# Side-chain preferences of a nanobody against a regulator of ribonuclease activity B domain

The target was a regulator of ribonuclease activity B domain-containing protein from Alphaproteobacteria: MSLFEDNATILRKIESDGNDLGSPRSIDFCHIFPDKISADAFAQVAETEGFAIAVEEVERETNPWDVTVSKEMTPTCSAITDTEERLDALARSYQGRADGWGFFNV

The starting binder was a nanobody (VHH) of 123 residues: EVQLVESGGRLVRTGGSLRLSCAASGFLSSRYALGWFRQAPGKEREVVAAISQFTGETWHADFVKGRFTISRDNAKNTVYLQMNSLKPEDTAVYYCAALKMVGKRGEPNADYWGQGTQVTVSS

This is the structural model for those sequences.
């Protein structure tokens, strides 16, 4: 199943649970890295592209550096998938990778 | 693992004020939102307020708007609930929680809940 199809399935479930997906909201995109230098380099590029960023060390044996980036967008499947793909490619150029996305559900 | 510990619940009179605190121990990723829930006897647990650890955005339930304010001390991994103009119907056990966001799976895999702190508002 393609990344787009995976995300479409997730978004259909979120919508069926009663959430409005038609309005902009902050979407978080998560990434993991093997070291701080790599994490910081990715974060720096993401920040120049208009994302808010957070860099954290977590208790994970492999890839213990989390970088979460956030931007306001309407959570359409194409917007999320395009953003996830581009950020994953960027993360992989710094020895990291994408590790999910999400937003508030209250 | 992560543990959440609430404090500050007590007996207060109608119209009074109270501040609840929730201290998180262990590693709590910014992928979690933090929130306060309450459960009165015989009722379902309901969300009171939430705050994003990442953006600082807050949300408050309509039944507490203007009276309760959630806030966070980023340096101490502590979230607060300021409760003003308390009413008898605010009587409940208040729980702190770390909530997964909706979306694609990644870390973290579980929600975390505190043990609760009793708030009692007398007439």
């Amino acid at each position: 199943m393609s990344l787009f199809e995976d995300n479409a399935t997730i978004l259909r479930k979120i919508e069926s649970d009663g959430n409005d997906l038609g309005s902009p909201r902050s979407i978080d995109f998560c990434h993991i890295f093997p070291d701080k230098i790599s994490a910081d380099a990715f974060a720096q590029v993401a920040e120049t592209e208009g994302f808010a960023i957070a860099v954290e060390e977590v208790e994970r044996e492999t890839n213990p550096w989390d970088v979460t980036v956030s931007k306001e967008m309407t959570p359409t499947c194409s917007a999320i998938t395009d953003t996830e793909e581009r950020l994953d490619a960027l993360a992989r150029s710094y020895q990291g990778r994408a590790d999910g996305w999400g937003f508030f559900n209250v | 693992e992560v543990q959440l510990v609430e404090s500050g619940g007590r007996l207060v009179r109608t119209g009074g004020s109270l501040r609840l605190s929730c201290a998180a121990s262990g590693f709590l990723s910014s992928r979690y939102a933090l929130g306060w829930f309450r459960q009165a006897p015989g009722k379902e647990r309901e969300v009171v307020a939430a705050i994003s650890q990442f953006t600082g955005e807050t949300w408050h339930a309509d039944f507490v708007k203007g009276r309760f304010t959630i806030s966070r001390d980023n340096a101490k991994n502590t979230v607060y609930l300021q409760m003003n103009s308390l009413k008898p119907e605010d009587t409940a056990v208040y729980y702190c929680a770390a909530l997964k966001m909706v979306g694609k799976r990644g870390e973290p895999n579980a929600d975390y809940w505190g043990q609760g702190t009793q708030v009692t508002v007398s007439s």

Both chains were numbered sequentially, without an antibody numbering scheme. The site lay mainly on the target's strands and adjoining loops. CDR1 of the binder met the target's acidic Glu56, Asp66 and Asp99, while CDR2 covered the strand surface around Ala54, Thr68 and Ser70. CDR3 ran along the target strand containing Trp101 and Phe103, beside the helical residues Ile10, Ile14 and Glu84.

All structures and binding effects described here were computed, and would need experiments to confirm them. Each trial made substitutions in the current lead, the best design up to that point, and was compared with it.

## CDR1 and CDR2 on the strand surface

Trial 1 made Ser30Leu in CDR1, where the serine had hydrogen-bonded to target Glu56. Upon this substitution, the complex was predicted to form more readily, and the variant became the current lead. Leu30 kept the backbone hydrogen bond and exchanged the other for packing against Glu56, while binder Met101 lost contact with target Asp28. The larger side chain probably covered the glutamate's aliphatic portion better.

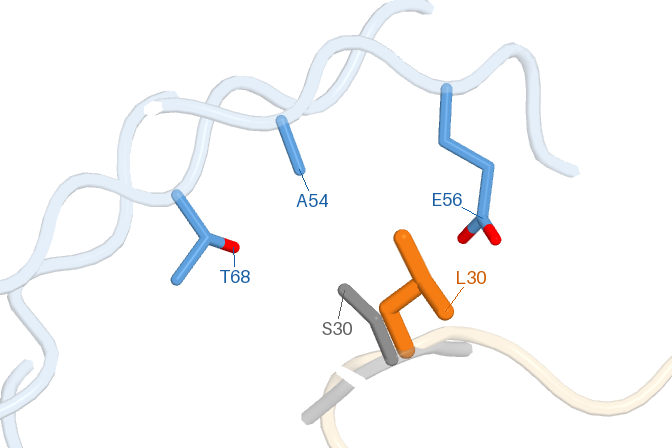
Ser30Leu near target Ala54, Glu56 and Thr68, with the old side chain in gray, the new one in orange and target residues in blue. Here and below, any dashes link polar atoms that lie close in one sampled model; the text follows the consensus of the predictions, so the two can differ.

Trial 2 made Thr55Asn in CDR2, at a residue that grazed target Ser70. The prediction was no appreciable change in binding, and the current lead was retained. Asn55 brushed target Ser26 instead, and binder Phe54 lost contact with target Val69. One marginal contact had apparently replaced another.

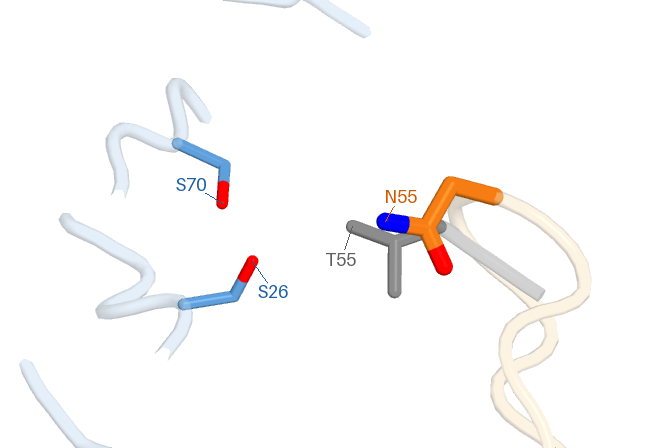
Thr55Asn beside target Ser26 and Ser70.

## CDR3 along the C-terminal strand

Trial 3 introduced Met101Tyr, replacing a side chain that rested on target Phe103 and Phe104. The substitution weakened modelled binding and was set aside. Tyr101 kept both contacts and added target Asp28 and Gly102, and binder Glu57 gained a hydrogen bond to target Ser26. These gains did not explain the decline, although a rigid ring may have fitted less comfortably.

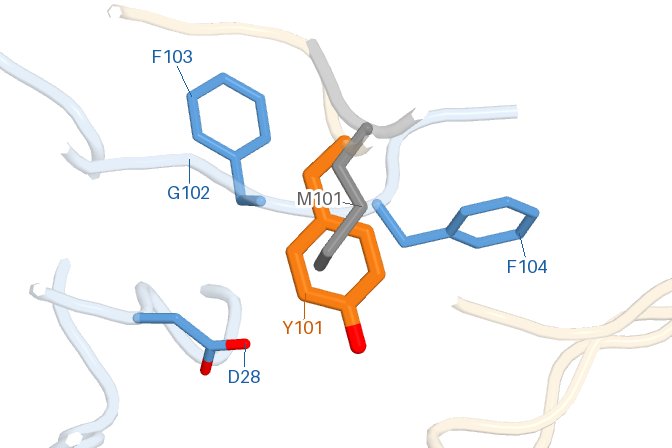
Met101Tyr among target Asp28, Gly102, Phe103 and Phe104.

Trial 4 replaced the same methionine, against target Phe103 and Phe104, through Met101Leu. With leucine, predicted binding held steady, and the methionine stayed. Leu101 reached the same target residues as the tyrosine had, suggesting that aliphatic character mattered more here than additional contacts.

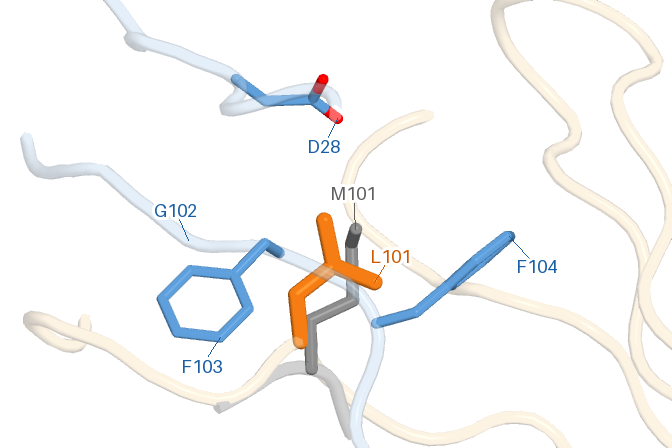
Met101Leu among target Asp28, Gly102, Phe103 and Phe104.

Trial 5 made Gly106Pro, at a glycine that shared a backbone hydrogen bond with target Asp99. If tested, this variant would be expected to fall far behind the current lead. No reliable bound arrangement emerged. Proline lacks an amide hydrogen and restricts the backbone, so it may have distorted the loop.

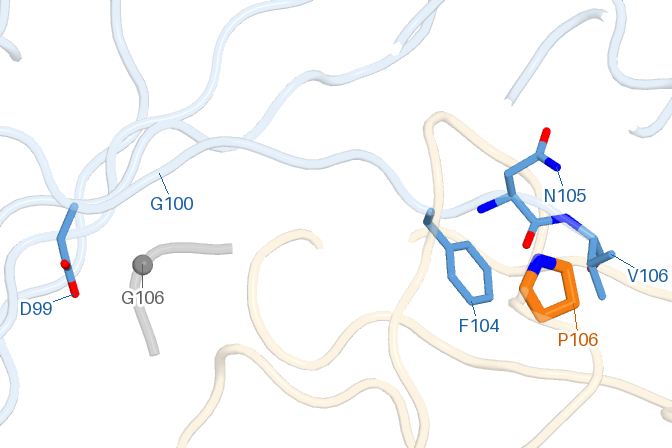
Gly106Pro laid onto the earlier design's pose, near target Asp99, Gly100 and Phe104.

Trial 6 made Arg105Asn, where the arginine had only skimmed target Asp99 and Trp101. Computationally, the variant bound more favorably than the current lead and replaced it. Asn105 kept just a faint contact with Asp99, so the contacts offered little explanation. Removing a long, flexible side chain that did little at the interface may have helped.

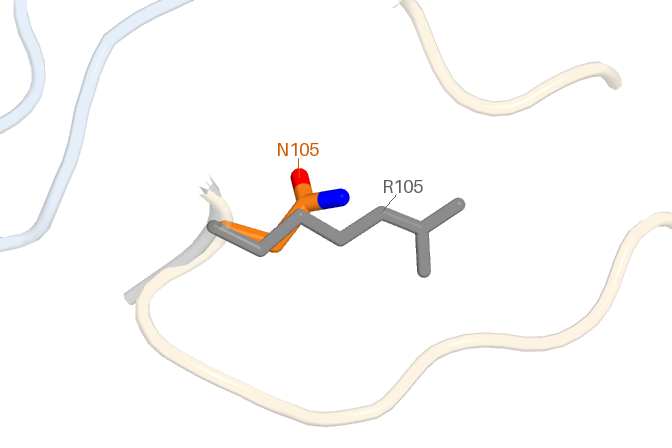
Arg105Asn, with no target residue close enough to be drawn.

## Contacts across the strands and helices

Trial 7 combined Leu30His and Gly103Leu. Leu30 had lain against target Glu56 and bonded to it through the backbone, while Gly103 lightly touched target Ile10, Ile14, Trp101 and Gly102. Upon these substitutions, the complex was predicted to form far less readily, and neither was kept. The binder could not be placed with confidence. Crowding at position 103 was plausible, but the two effects could not be separated.

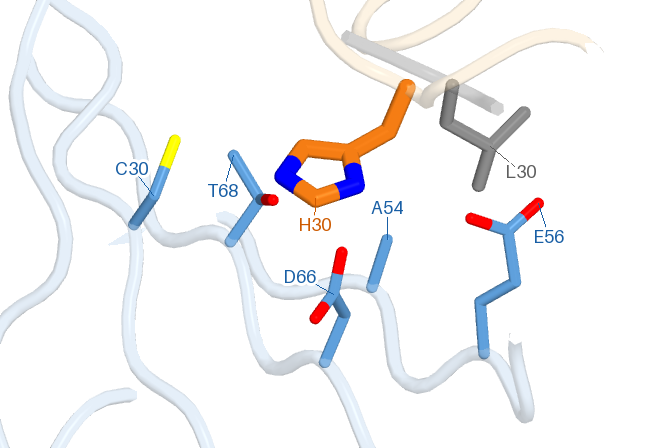
Leu30His laid onto the earlier design's pose, near target Cys30, Glu56 and Asp66.

Trial 8 made Phe54Trp in CDR2, where the phenylalanine covered target Asp28, Ala52 to Ala54, and Thr68 to Ser70. The result was a worse predicted binder, which was not carried forward. Trp54 lost the contacts with Asp28 and Val69, suggesting that the larger ring sat less well on these strands.

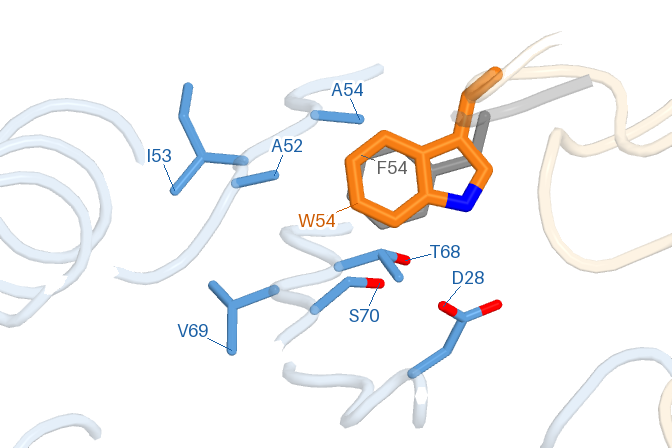
Phe54Trp over target Asp28, Ala52 to Ala54, and Thr68 to Ser70.

Trial 9 paired Ile51Asn, at a residue just within reach of target Phe104, with Phe54Arg on that same strand patch. The pair left computed binding essentially unchanged, and the current lead stood. Asn51 made no persistent contact, whereas Arg54 formed a salt bridge with target Asp28, hydrogen-bonded to Ser70 and lay against Ala54 and Thr68. Binder Ala50, Val102 and Gly106 lost contacts with target Phe104, Asn105 and Asp99, respectively. Gains and losses may have cancelled.

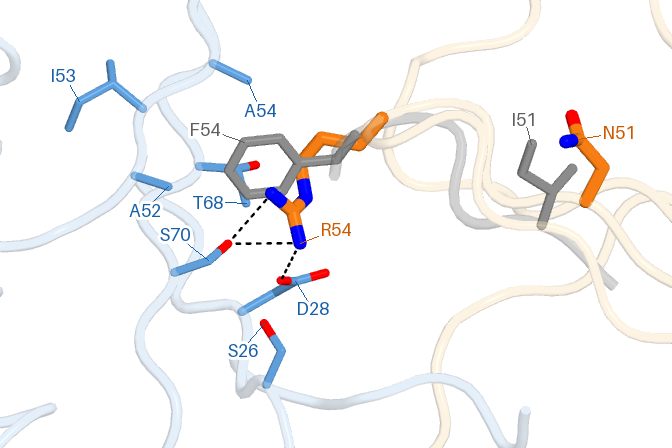
Phe54Arg and Ile51Asn, with target Asp28, Ala54, Thr68 and Ser70.

Trial 10 made Lys104Val in CDR3. The lysine had lain along target Ile10, Gly100 and Trp101, paired its backbone with Trp101 and formed a salt bridge with Glu84. With valine, predicted binding weakened sharply, and the lysine was retained. No credible pose was obtained, probably because a short, branched side chain supplied neither the reach nor the charge.

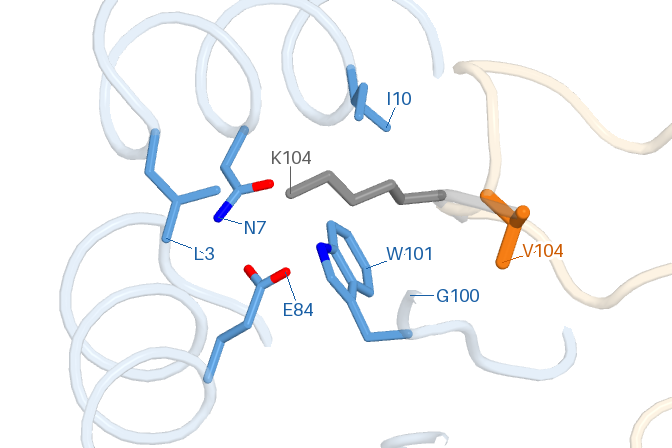
Lys104Val near target Ile10, Glu84, Gly100 and Trp101.

Trial 11 made Leu30Gly, removing the CDR1 side chain that leaned on target Glu56. In an experiment, this variant would be expected to trail the current lead by a wide margin. Gly30 held no stable target contact, binder Phe54 lost target Ala52 and Ile53, and binder Ala50 lost target Phe104. Lost packing and added flexibility may have unsettled the binder beyond CDR1.

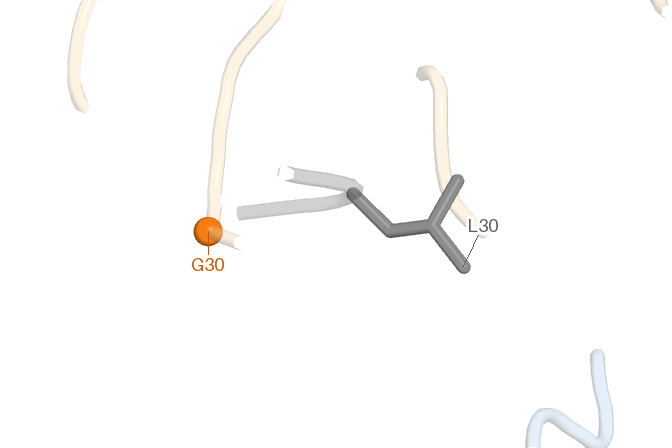
Leu30Gly with the old binder laid onto the new pose and no target residue close enough to be drawn.

## The Ser70 patch and the C-terminal loop

Trial 12 combined Phe54Val and Thr55Asn, replacing the ring spread across the target's strands and the threonine that grazed target Ser70. Computationally, this binder bound far more favorably and became the current lead. Val54 contacted target Ile53, Ala54, Thr68 and Ser70, and Asn55 hydrogen-bonded to target Ser26 and Ser70. Binder Arg31 and Gly106 lost hydrogen bonds to the backbone of target Asp99, and binder Val102 lost target Asn105. Because Thr55Asn alone had been neutral, the smaller valine may have let the asparagine reach its partners, although valine was never examined alone.

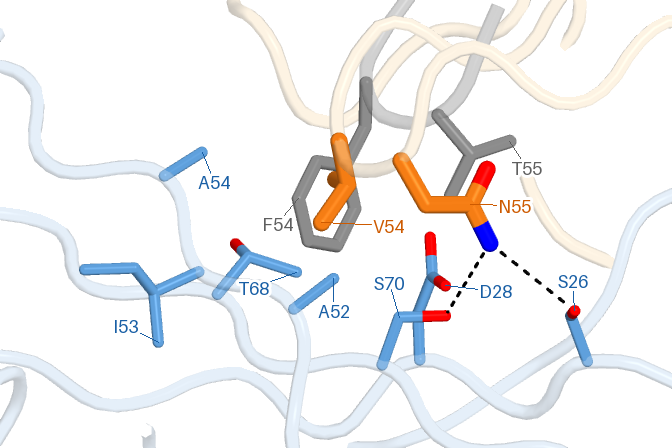
Phe54Val and Thr55Asn, with target Ser26, Ile53, Ala54, Thr68 and Ser70.

Trial 13 made Leu99Tyr in CDR3, at a residue in glancing contact with target Phe104 and Val106. Upon this substitution, the modelled complex formed far less readily, and the leucine stayed. Tyr99 only skimmed target Phe104 to Val106. Binder Val102 regained target Asn105, but binder Val54 lost target Ile53 and Ser70, so the added bulk may have shifted CDR2.

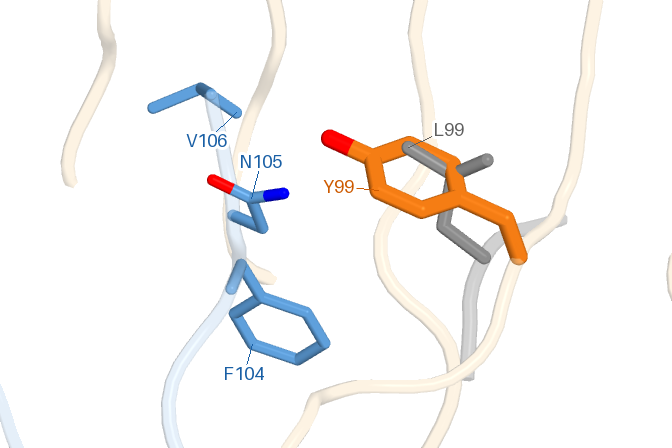
Leu99Tyr beside target Phe104, Asn105 and Val106.

Trial 14 made Val54His, where the valine sat on target Ile53, Ala54, Thr68 and Ser70. The prediction was a far worse binder, and it was discarded. His54 hydrogen-bonded to target Asp28 but gave up the valine's packing, and binder Asn55 and Glu57 both lost their bonds to target Ser26. This supported the inference that a compact residue at position 54 helped its neighbors engage.

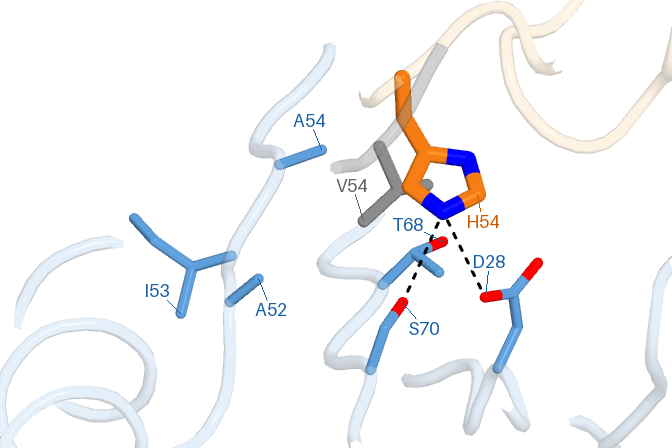
Val54His near target Asp28, Ile53, Ala54, Thr68 and Ser70.

## The acidic patch and the margins of the site

Trial 15 combined Ser29Asn and Arg31His in CDR1. Ser29 had lightly touched target Glu56 and Asp66. Arg31 had rested on target Cys30 and formed salt bridges with Asp66 and Asp99, despite the target's nearby Arg60. The pair greatly weakened predicted binding and was not kept. No dependable pose emerged. A mostly neutral histidine would be unlikely to preserve the salt bridges, but this trial could not apportion the loss.

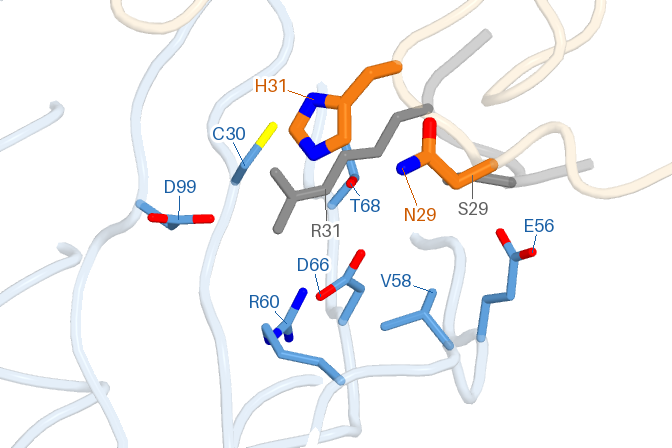
Arg31His and Ser29Asn near target Cys30, Glu56, Arg60, Asp66 and Asp99.

Trial 16 paired Tyr32Arg in CDR1 with Trp59Glu in CDR2. The tyrosine had brushed target Phe104, and the tryptophan had lain against target Val106. With both substitutions, computed binding weakened, and the current lead remained. The new residues kept those contacts, but binder Val54 lost target Ile53, and binder Glu107 lost its salt bridge with target Arg60. Charged groups may have suited the nonpolar Phe104 and Val106 poorly, though neither substitution was isolated.

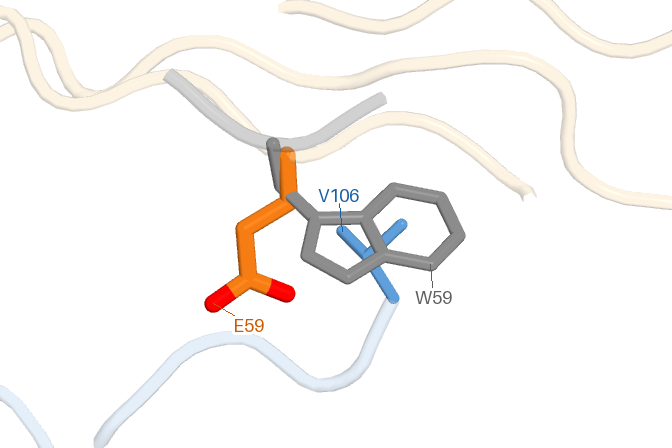
Trp59Glu beside target Val106.

Trial 17 made Gly103Trp in CDR3, where the glycine lay just against target Ile10, Ile14, Trp101 and Gly102. If tested, the variant would be expected to come out far behind the current lead. It had no convincing placement on the target, plausibly because an indole could not fit between helix and strand.

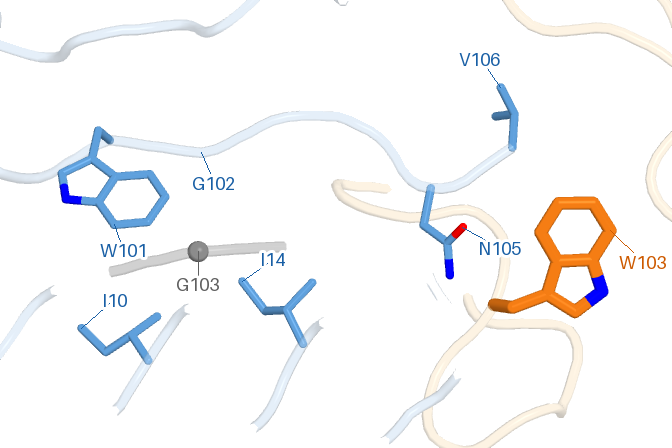
Gly103Trp laid onto the earlier design's pose, near target Ile10, Ile14, Trp101 and Gly102.

Trial 18 made Gly103Arg at the same junction of target helix and strand. Computationally, this binder bound far less favorably than the current lead, which kept its glycine. The pose was again uncertain. That a flexible, charged side chain fared like an aromatic one pointed to limited space or a need for glycine's backbone freedom.

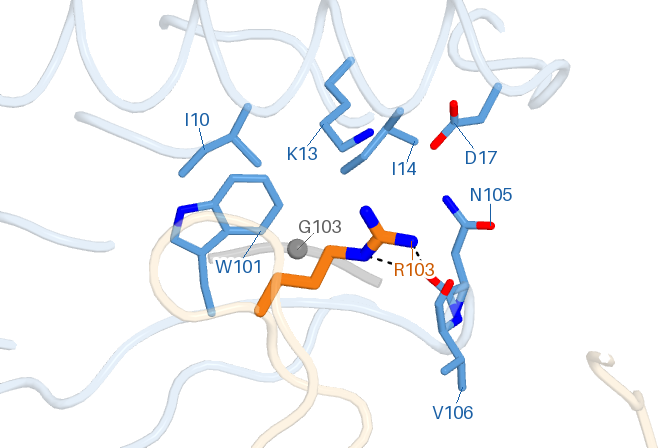
Gly103Arg near target Ile10, Lys13, Ile14, Asp17 and Trp101.

Trial 19 made Ser29Asn alone, at the CDR1 serine bordering target Glu56 and Asp66. Upon this substitution, the complex was predicted to form far less readily, and the serine was retained. Asn29 touched those residues and target Val58 only faintly. Binder Leu30 gained contact with target Ala54, and binder Arg31 engaged target Asp99 more extensively, but binder Phe27 lost target Glu56 and Val58, and binder Val54 lost target Ile53. The larger residue probably rearranged CDR1. Its cost on its own meant that the decline in trial 15 could not be assigned to Arg31His.

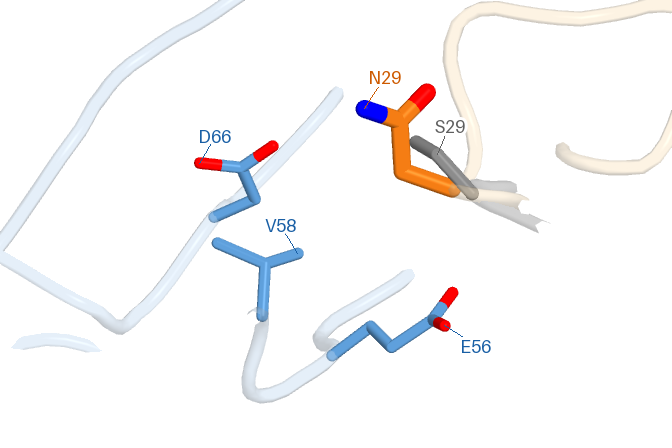
Ser29Asn beside target Glu56, Val58 and Asp66.

## The interface as a whole

The best design was that of trial 12, which carried Ser30Leu, Phe54Val, Thr55Asn and Arg105Asn. Its interface was modelled with confidence, and its predicted binding was far better than that of the starting nanobody.

Its sequence was: EVQLVESGGRLVRTGGSLRLSCAASGFLSLRYALGWFRQAPGKEREVVAAISQVNGETWHADFVKGRFTISRDNAKNTVYLQMNSLKPEDTAVYYCAALKMVGKNGEPNADYWGQGTQVTVSS

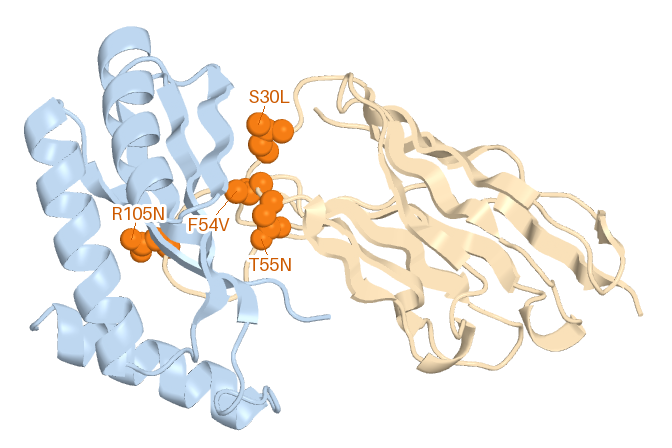
The final complex, with the target in pale blue, the binder in pale orange and side chains that differ from the start as orange spheres.

In CDR1, the predictions favored a small serine at position 29 and a leucine at 30, which joined binder Phe27 against target Glu56. Binder Arg31 paired with target Asp66 and Asp99, although its contribution was never isolated. In CDR2, they favored a compact, nonpolar residue at 54 together with an asparagine at 55 that bonded to target Ser26 and Ser70.

In CDR3, the favored design paired the backbones of Val102 and Lys104 with the target's C-terminal strand. The predictions preferred methionine or leucine at 101, glycine at 103 and 106, asparagine over arginine at 105, and a lysine at 104 that reached target Glu84. They disfavored tryptophan or histidine at binder position 54, tyrosine at 99 or 101, and the joint introduction of charges at 32 and 59. Asparagine at 29, glycine at 30, bulk at 103, valine at 104 and proline at 106 all carried large predicted penalties.